# Side-chain swaps in a minibinder against a Streptomyces DUF6879 protein

The target, a DUF6879 domain-containing protein from Streptomyces: MPSNVPSSFRDLLDGCTRSAVHLEMRDVYAVDYEQGPFVDWRAGSRYDPDDRVSWWRPWLDVVVEAVGRGVAIRRARVVSEPVSEYTRYLYDNTFTNVAAGEQVRWLPRRLASDLALPGNDFWLFDGRLVQWNHFAGDGSSQGPEVTEDPAAVKLCADAFEAVWDRATPHDQYDIH

The starting minibinder, 63 residues long: MLSKKTKEEIRKILEEAGDKLFAKYRKKLDKLPFSSASTEEYDRLVEEYKEKLKIIEDMVEAL

In silico complex, binder last:
Amino acid sequence: MPSNVPSSFRDLLDGCTRSAVHLEMRDVYAVDYEQGPFVDWRAGSRYDPDDRVSWWRPWLDVVVEAVGRGVAIRRARVVSEPVSEYTRYLYDNTFTNVAAGEQVRWLPRRLASDLALPGNDFWLFDGRLVQWNHFAGDGSSQGPEVTEDPAAVKLCADAFEAVWDRATPHDQYDIH
Amino acid sequence: MLSKKTKEEIRKILEEAGDKLFAKYRKKLDKLPFSSASTEEYDRLVEEYKEKLKIIEDMVEAL
């Protein structure tokens, strides 16, 4: 019987040997506004960074495993300033991603106006395979789509690196 | 006590249940974009899957 966590994303990341990069460009993502960690955070709940057990979660195990194999995981977030309440929540909790081994950078959208960016968020694995993260205008997910189309790969690779090179590392980003 | 033949039949039923459980959760997880906005849902679904899988595994081990 299978004991592994079942997802195609996990299959893609397990097959990755060098690099997994993620570009996030939305201010609004549809989330559960009635229950869950974002609701708790809005009510004033905050993680204690020194109490690792209290905030460690399955996603971070995925990150540790990939980074332990030598995969560089980089996350770039293009945000409008002043940031949304949800983006502040993400910012407050980004220390968990960094603790697991993600590299995270932030770029104000105003500083990206002259970049050629794709129309959707994406993951790019080993500079070879793109997972599009389709989102509707209201932030609702329209489902992921995988492609190895060379034109899509090149667009995503160039866009990610252009954002990354301008973006500020998480520990230096003064959110406002 | 259950016969060897009966234990073998129960094991097959439990393996089929495990396969169905895997397929159900794979379908749910494959809809996630794995963005910052969805990793909490990933975490919740993974814990739920593991809890249910543990039940099946315990039953198999008891045979």
């Amino acid at each position: 019987m299978p004991s592994n966590v079942p997802s195609s994303f996990r299959d893609l990341l397990d097959g990755c040997t060098r690099s997994a990069v993620h570009l996030e460009m939305r201010d609004v993502y549809a989330v559960d506004y009635e229950q869950g960690p974002f609701v708790d955070w809005r009510a004033g709940s905050r993680y204690d960074p020194d109490d690792r057990v209290s905030w460690w979660r399955p996603w971070l195990d995925v990150v540790v495993e990939a980074v332990g194999r030598g995969v560089a995981i980089r996350r770039a977030r293009v945000v409008s300033e002043p940031v949304s309440e949800y983006t502040r929540y993400l910012y407050d909790n980004t220390f968990t991603n960094v603790a697991a081994g993600e590299q995270v950078r932030w770029l104000p959208r105003r500083l990206a106006s002259d970049l050629a960016l794709p129309g959707n968020d994406f993951w790019l694995f080993d500079g070879r395979l793109v997972q599009w993260n389709h989102f509707a205008g209201d932030g609702s997910s329209q489902g992921p789509e995988v492609t190895e189309d060379p034109a899509a790969v090149k667009l995503c690779a160039d866009a990610f690196e252009a954002v990354w090179d301008r973006a500020t590392p998480h520990d230096q980003y003064d959110i406002h | 006590m259950l016969s060897k033949k009966t234990k073998e039949e129960i094991r097959k039923i439990l393996e089929e249940a495990g396969d169905k459980l895997f397929a159900k959760y794979r379908k749910k997880l494959d809809k996630l974009p794995f963005s910052s906005a969805s990793t909490e849902e990933y975490d919740r679904l993974v814990e739920e899957y593991k809890e249910k899988l543990k039940i099946i595994e315990d039953m198999v081990e008891a045979l």

The binder meets the target with two helices and their connecting loop. Helix 1 lies along the target's N-terminal stretch, from Pro2 to Asp11. The loop reaches target Phe9, Trp59 and the strands bearing Trp123 and Asn133. Helix 2 begins at the target's charged Glu24, Arg75 and Arg77, then runs past its Arg57, Pro58 and Trp59.

All structures and effects here come from computation, not experiment. Each mutant is compared with the baseline, the best design so far.

## 1. L29H+D43S

Computed binding goes down sharply with L29H+D43S. In the baseline, binder Leu29 rests on target Val5, Pro6 and Ser7, while binder Asp43 forms a salt bridge with target Arg57. The mutant cannot be placed reliably, so its contacts are unknown and neither swap can be singled out.

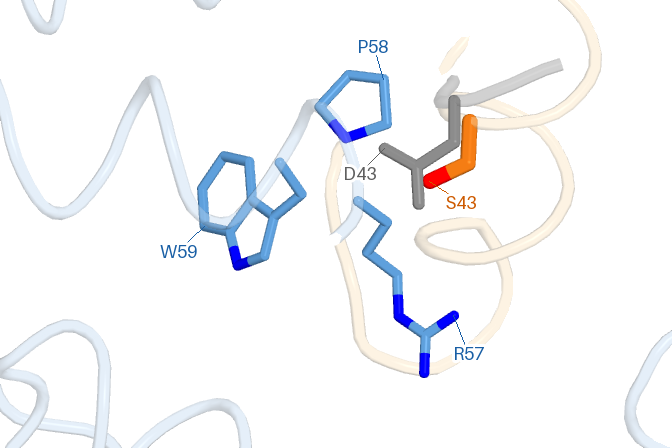
D43S near target Arg57, Pro58 and Trp59, with the old side chain gray, the new one orange and target residues blue. In every panel, a dashed line is a polar contact in that particular model; the text follows the consensus of the predictions, so the two can differ.

## 2. R26D

R26D leaves computed binding about the same. On helix 1, Arg26 lies against target Pro6, Ser7 and Ser8 and pairs with Asp11, whereas aspartate finds no steady partner. That salt bridge apparently contributes little, as often happens where water competes for the charges.

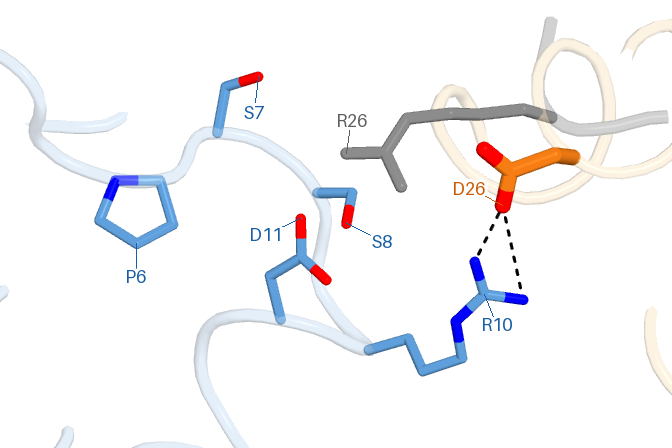
R26D beside target Pro6, Ser7, Ser8 and Asp11.

## 3. F34M

F34M is favored by the calculation and becomes the baseline. Both versions of this loop residue nestle against target Phe9 and Trp59 and make a backbone hydrogen bond to Trp123. Elsewhere, contacts with target Met1, Pro2 and Gln131 are lost, so the contacts do not explain the gain. Flexible methionine may simply fit between the aromatic rings more comfortably.

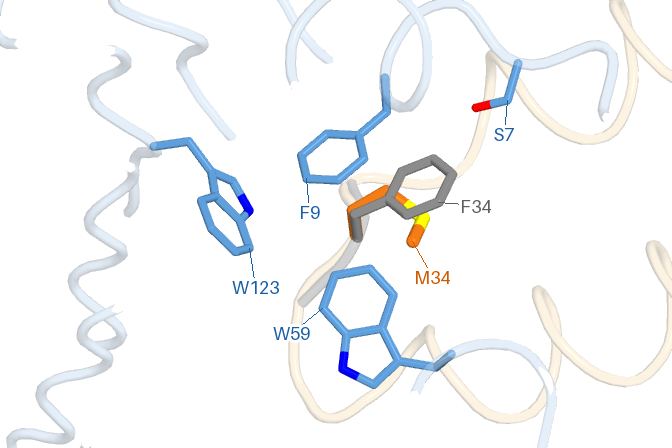
F34M among target Phe9, Trp59 and Trp123.

## 4. D43S

On its own, D43S is expected to hurt. Serine on helix 2 still touches target Pro58 and bonds to the Trp59 backbone, but gives up the salt bridge to Arg57. Binder Thr39 also loses its hydrogen bond to that arginine, suggesting that the carboxylate holds it in place for both.

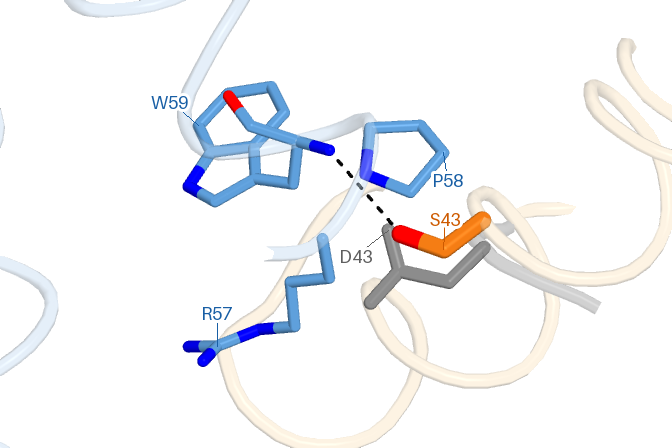
D43S with target Arg57, Pro58 and Trp59.

## 5. L32F+Y42R+D43I

The calculation strongly disfavors L32F+Y42R+D43I, and no dependable binding arrangement emerges. In the baseline, binder Leu32 only grazes target Pro144, but binder Tyr42 covers target Val5, Pro58, Trp59 and Val62. Putting a charge on that nonpolar patch while removing the acidic partner of target Arg57 is a plausible cause, though the effects cannot be separated.

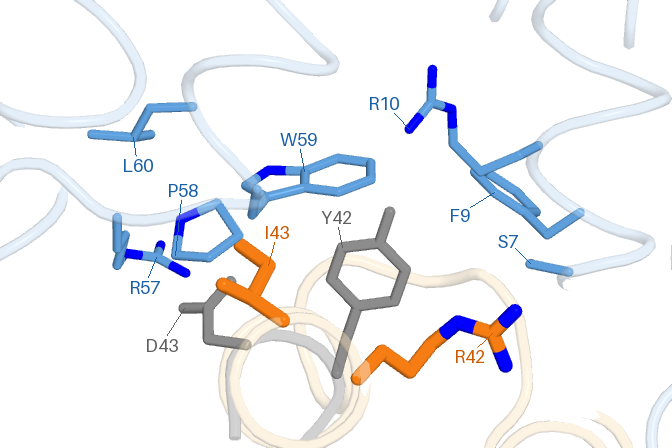
Y42R+D43I laid onto the earlier design's pose, near target Phe9, Arg57, Pro58 and Trp59.

## 6. P33N

With P33N, computed binding holds steady. In the binder loop, asparagine trades proline's backbone hydrogen bond to target Asn133 for side-chain bonds to target Ser141 and the His134 backbone, while staying against Phe135. The exchange seems even, and the baseline keeps proline.

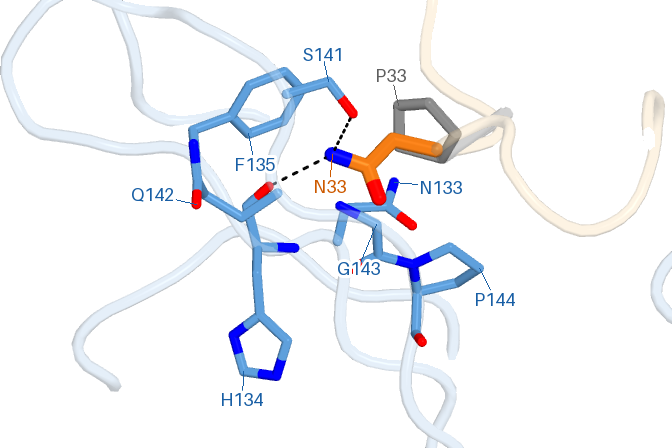
P33N beside target Asn133, His134, Phe135 and Ser141.

## 7. T39D

T39D sends computed binding down. Binder Thr39 hydrogen-bonds to target Arg57 and leans on Trp59. Aspartate makes a salt bridge with the arginine but leaves the tryptophan, and binder contacts with target Tyr86 and Val5 slip elsewhere. The new charge pair probably cannot repay the lost packing.

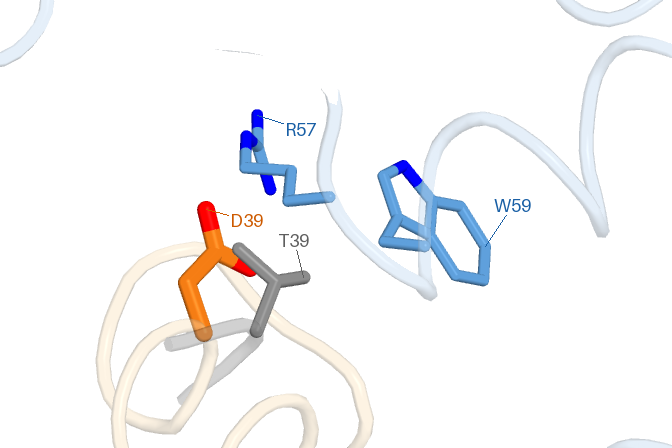
T39D next to target Arg57 and Trp59.

## 8. E40Y

The calculation is indifferent to E40Y. On helix 2, Glu40 touches target Pro37 and hydrogen-bonds to Tyr89; tyrosine keeps only the proline contact. The bond to target Tyr89 therefore looks dispensable.

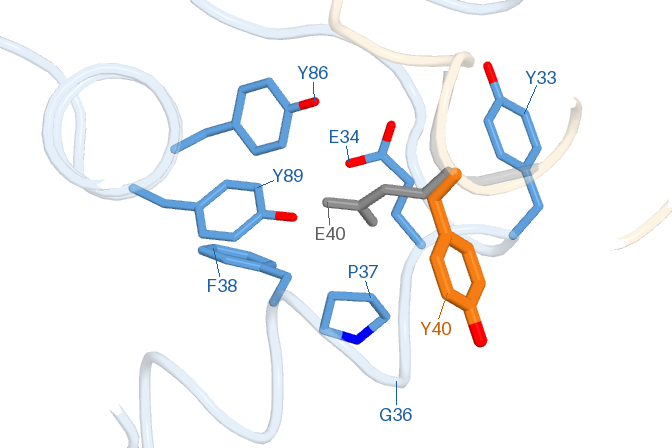
E40Y near target Pro37, Tyr86 and Tyr89.

## 9. L29E

L29E is expected neither to help nor to hurt. Leucine sits against target Pro6 and Ser7, whereas glutamate merely brushes Arg10, and neighboring binder residues lose contacts with target Pro6 and Ser8. Helix 1 seems to tolerate some loosening, perhaps offset by a regained bond from binder Pro33 to target Gln131.

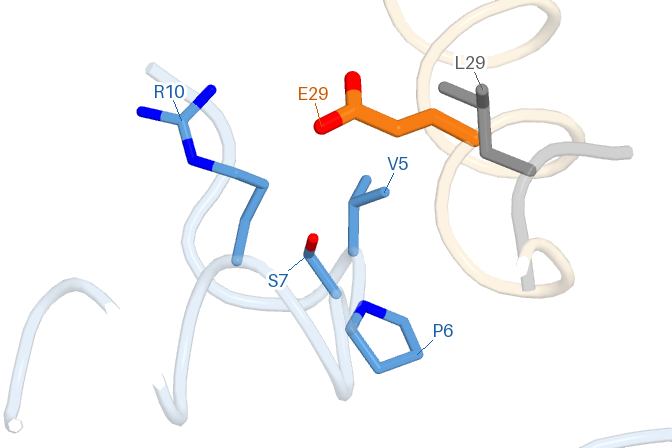
L29E alongside target Val5, Pro6, Ser7 and Arg10.

## 10. F22Q+P33N+E40F

Computed binding goes up with F22Q+P33N+E40F, and all three swaps enter the baseline. Binder Gln22 keeps the contact with target Pro6, and binder Asn33 again bonds to target His134 and Ser141. Binder Phe40 leaves target Tyr89 and lies over Gly36 and Pro37, a surface suited to a flat ring. The backbone of binder Met34 also gains a bond to target Asn133. P33N alone was neutral, so the benefit presumably involves the other swaps or the combination.

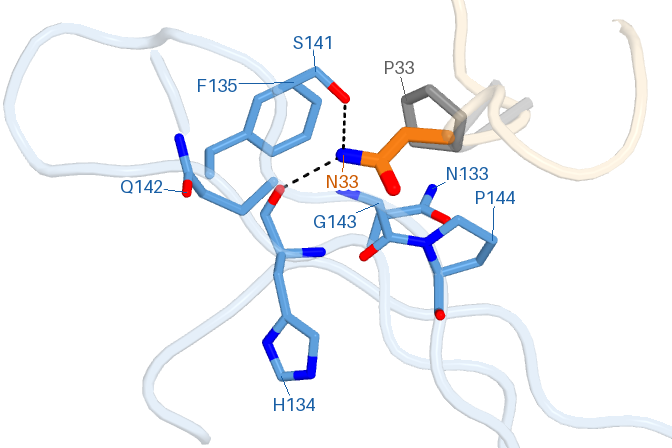
P33N with target Asn133, His134, Ser141 and Gly143.

## 11. S36Q+F40W

S36Q+F40W is disfavored by the calculation. At the start of helix 2, the small hydroxyl of Ser36 bonds to target Glu24, Arg75 and Arg77. Glutamine keeps the backbone bond to Glu24 but replaces that side-chain network with a bond to target Asn97. Binder Trp40 touches the same residues as phenylalanine, making the broken network the likelier cause, though it is not tested alone.

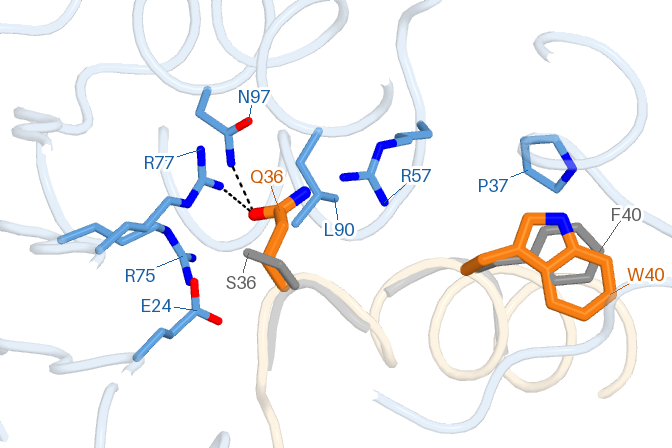
S36Q+F40W among target Glu24, Pro37, Arg75, Arg77 and Asn97.

## 12. K31Y+L32W+Y42W

Together, K31Y+L32W+Y42W are expected to hurt. Binder positions 31 and 32 still only skim the target around Pro144, despite their new rings. Binder Trp42 gains target Val5 and a hydrogen bond to Ser7 but loses Trp59, and binder Met34 drops its bond to target Asn133. Either loss could matter, as could leaving large aromatics with little to cover.

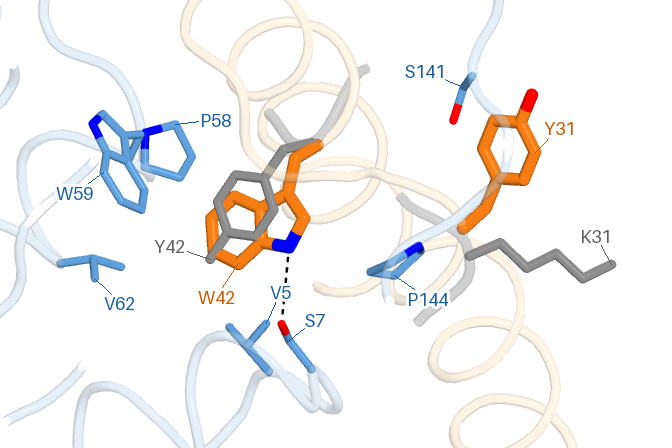
Y42W+K31Y with target Val5, Ser7, Trp59, Ser141 and Pro144.

## 13. S35H+A37V+L53E

Computed binding goes down for S35H+A37V+L53E. Binder Ser35 hardly engages the target, while histidine presses against target His22, Glu24 and Phe135 and bonds to Tyr29 and Asp121. Binder Val37 adds target Tyr86, and binder Glu53 gives up only a faint touch on target Pro2. These richer contacts do not explain the decline, although burying polar groups can cost more than their bonds return.

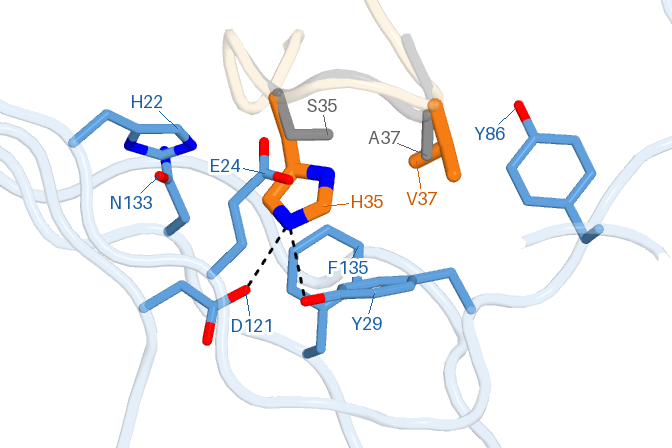
S35H+A37V amid target His22, Glu24, Tyr29, Tyr86 and Asp121.

## 14. D43S

Tried on the present baseline, D43S is again disfavored by the calculation. Serine touches target Arg57 and Pro58 and keeps the bond to the Trp59 backbone, but cannot form the salt bridge. Binder Met34 also loses its bond to target Asn133. The same result in two backgrounds points to aspartate's charge.

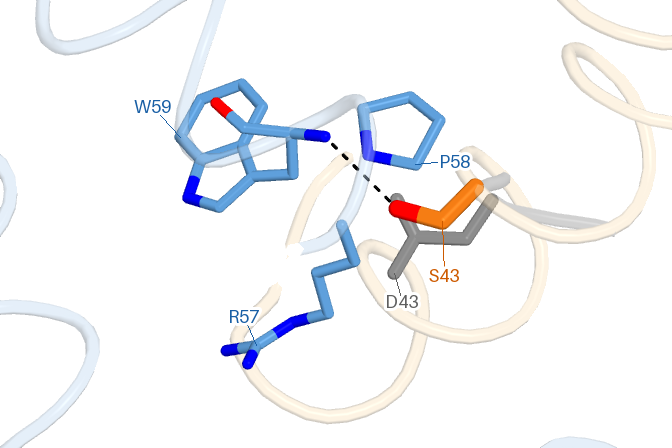
D43S against target Arg57, Pro58 and Trp59.

## 15. L29I+E47R

L29I+E47R is expected to help, and both swaps join the baseline. Neither changes partners: binder Ile29 meets target Val5 and Ser7, and binder Arg47 meets target Pro58. Farther off, binder Leu53 reaches target Met1, and binder Asn33 exchanges target His134, Phe135 and Gly143 for backbone bonds to Gln131 and Asn133. A subtle reseating of the binder may be responsible, but neither swap can claim it alone.

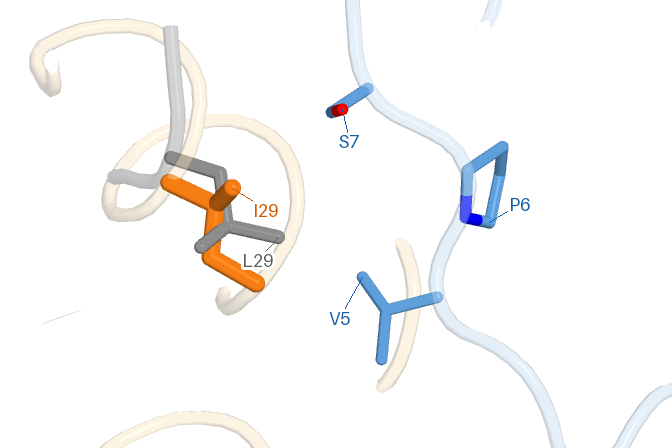
L29I beside target Val5, Pro6 and Ser7.

## 16. V46W

V46W brings computed binding down. On helix 2, tryptophan retains valine's contact with target Pro58 and adds Val5, so no lost contact accounts for the result. The large ring may be awkward to accommodate here.

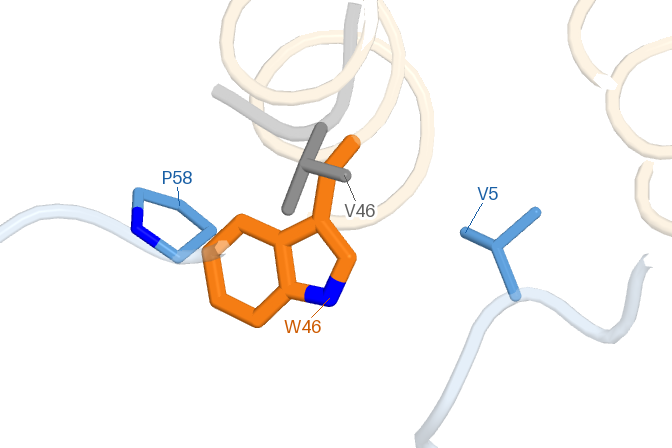
V46W near target Val5 and Pro58.

## 17. T39E

T39E makes little difference to computed binding, so threonine stays. Unlike aspartate, the longer glutamate keeps the packing against target Trp59, while forming salt bridges to Arg57 and Arg75 and hydrogen bonds to Trp59 and Asn97. It also approaches target Glu102, and that repulsion, along with shifted binder loop contacts, may cancel the gains.

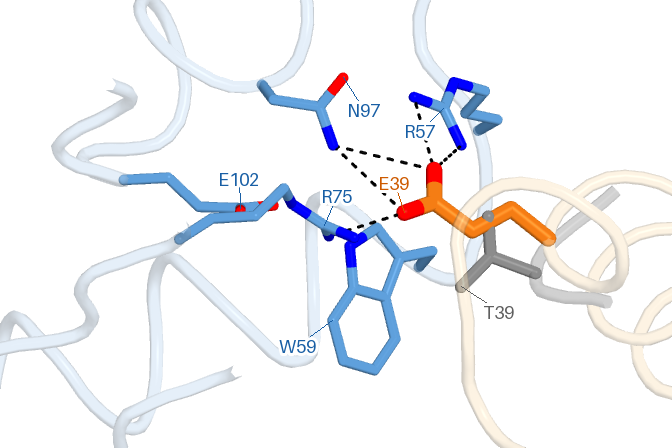
T39E among target Arg57, Trp59, Arg75, Asn97 and Glu102.

## The final design and what the target wants

The best design is mutant 15, which carries F22Q+L29I+P33N+F34M+E40F+E47R. Its modelled interface is confident, and its computed binding is far above that of the start.

Its sequence: MLSKKTKEEIRKILEEAGDKLQAKYRKKIDKLNMSSASTFEYDRLVREYKEKLKIIEDMVEAL

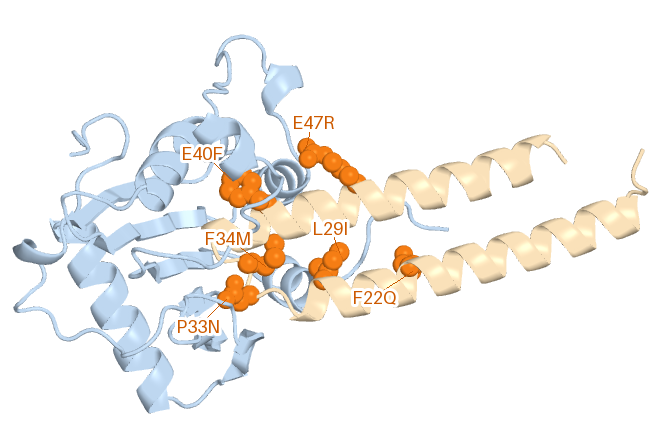
The whole final complex, with the target pale blue, the binder pale orange and side chains that differ from the start as orange spheres.

The predictions favor a binder anchored by its loop and the early part of helix 2. They prefer methionine to phenylalanine at binder position 34, against target Phe9 and Trp59, and aspartate at 43, opposite target Arg57. Binder position 39 does best with a side chain that stays on target Trp59, as threonine and glutamate do. With less certainty, because the swaps came in groups, they favor a small hydroxyl at binder position 36 for the target's charged cluster and tyrosine at 42 for its nonpolar patch.

The binder's Gln22, Asn33 and Phe40 are favored as a set, as are Ile29 and Arg47, while positions 26, 29, 33 and 40 each tolerate a quite different side chain. The calculations argue against removing the charge at binder position 43, placing a short acid at 39 or putting tryptophan at 46. They also disfavor the combinations that enlarge binder residues 35 to 37 or 42, even where the extra bulk makes new contacts.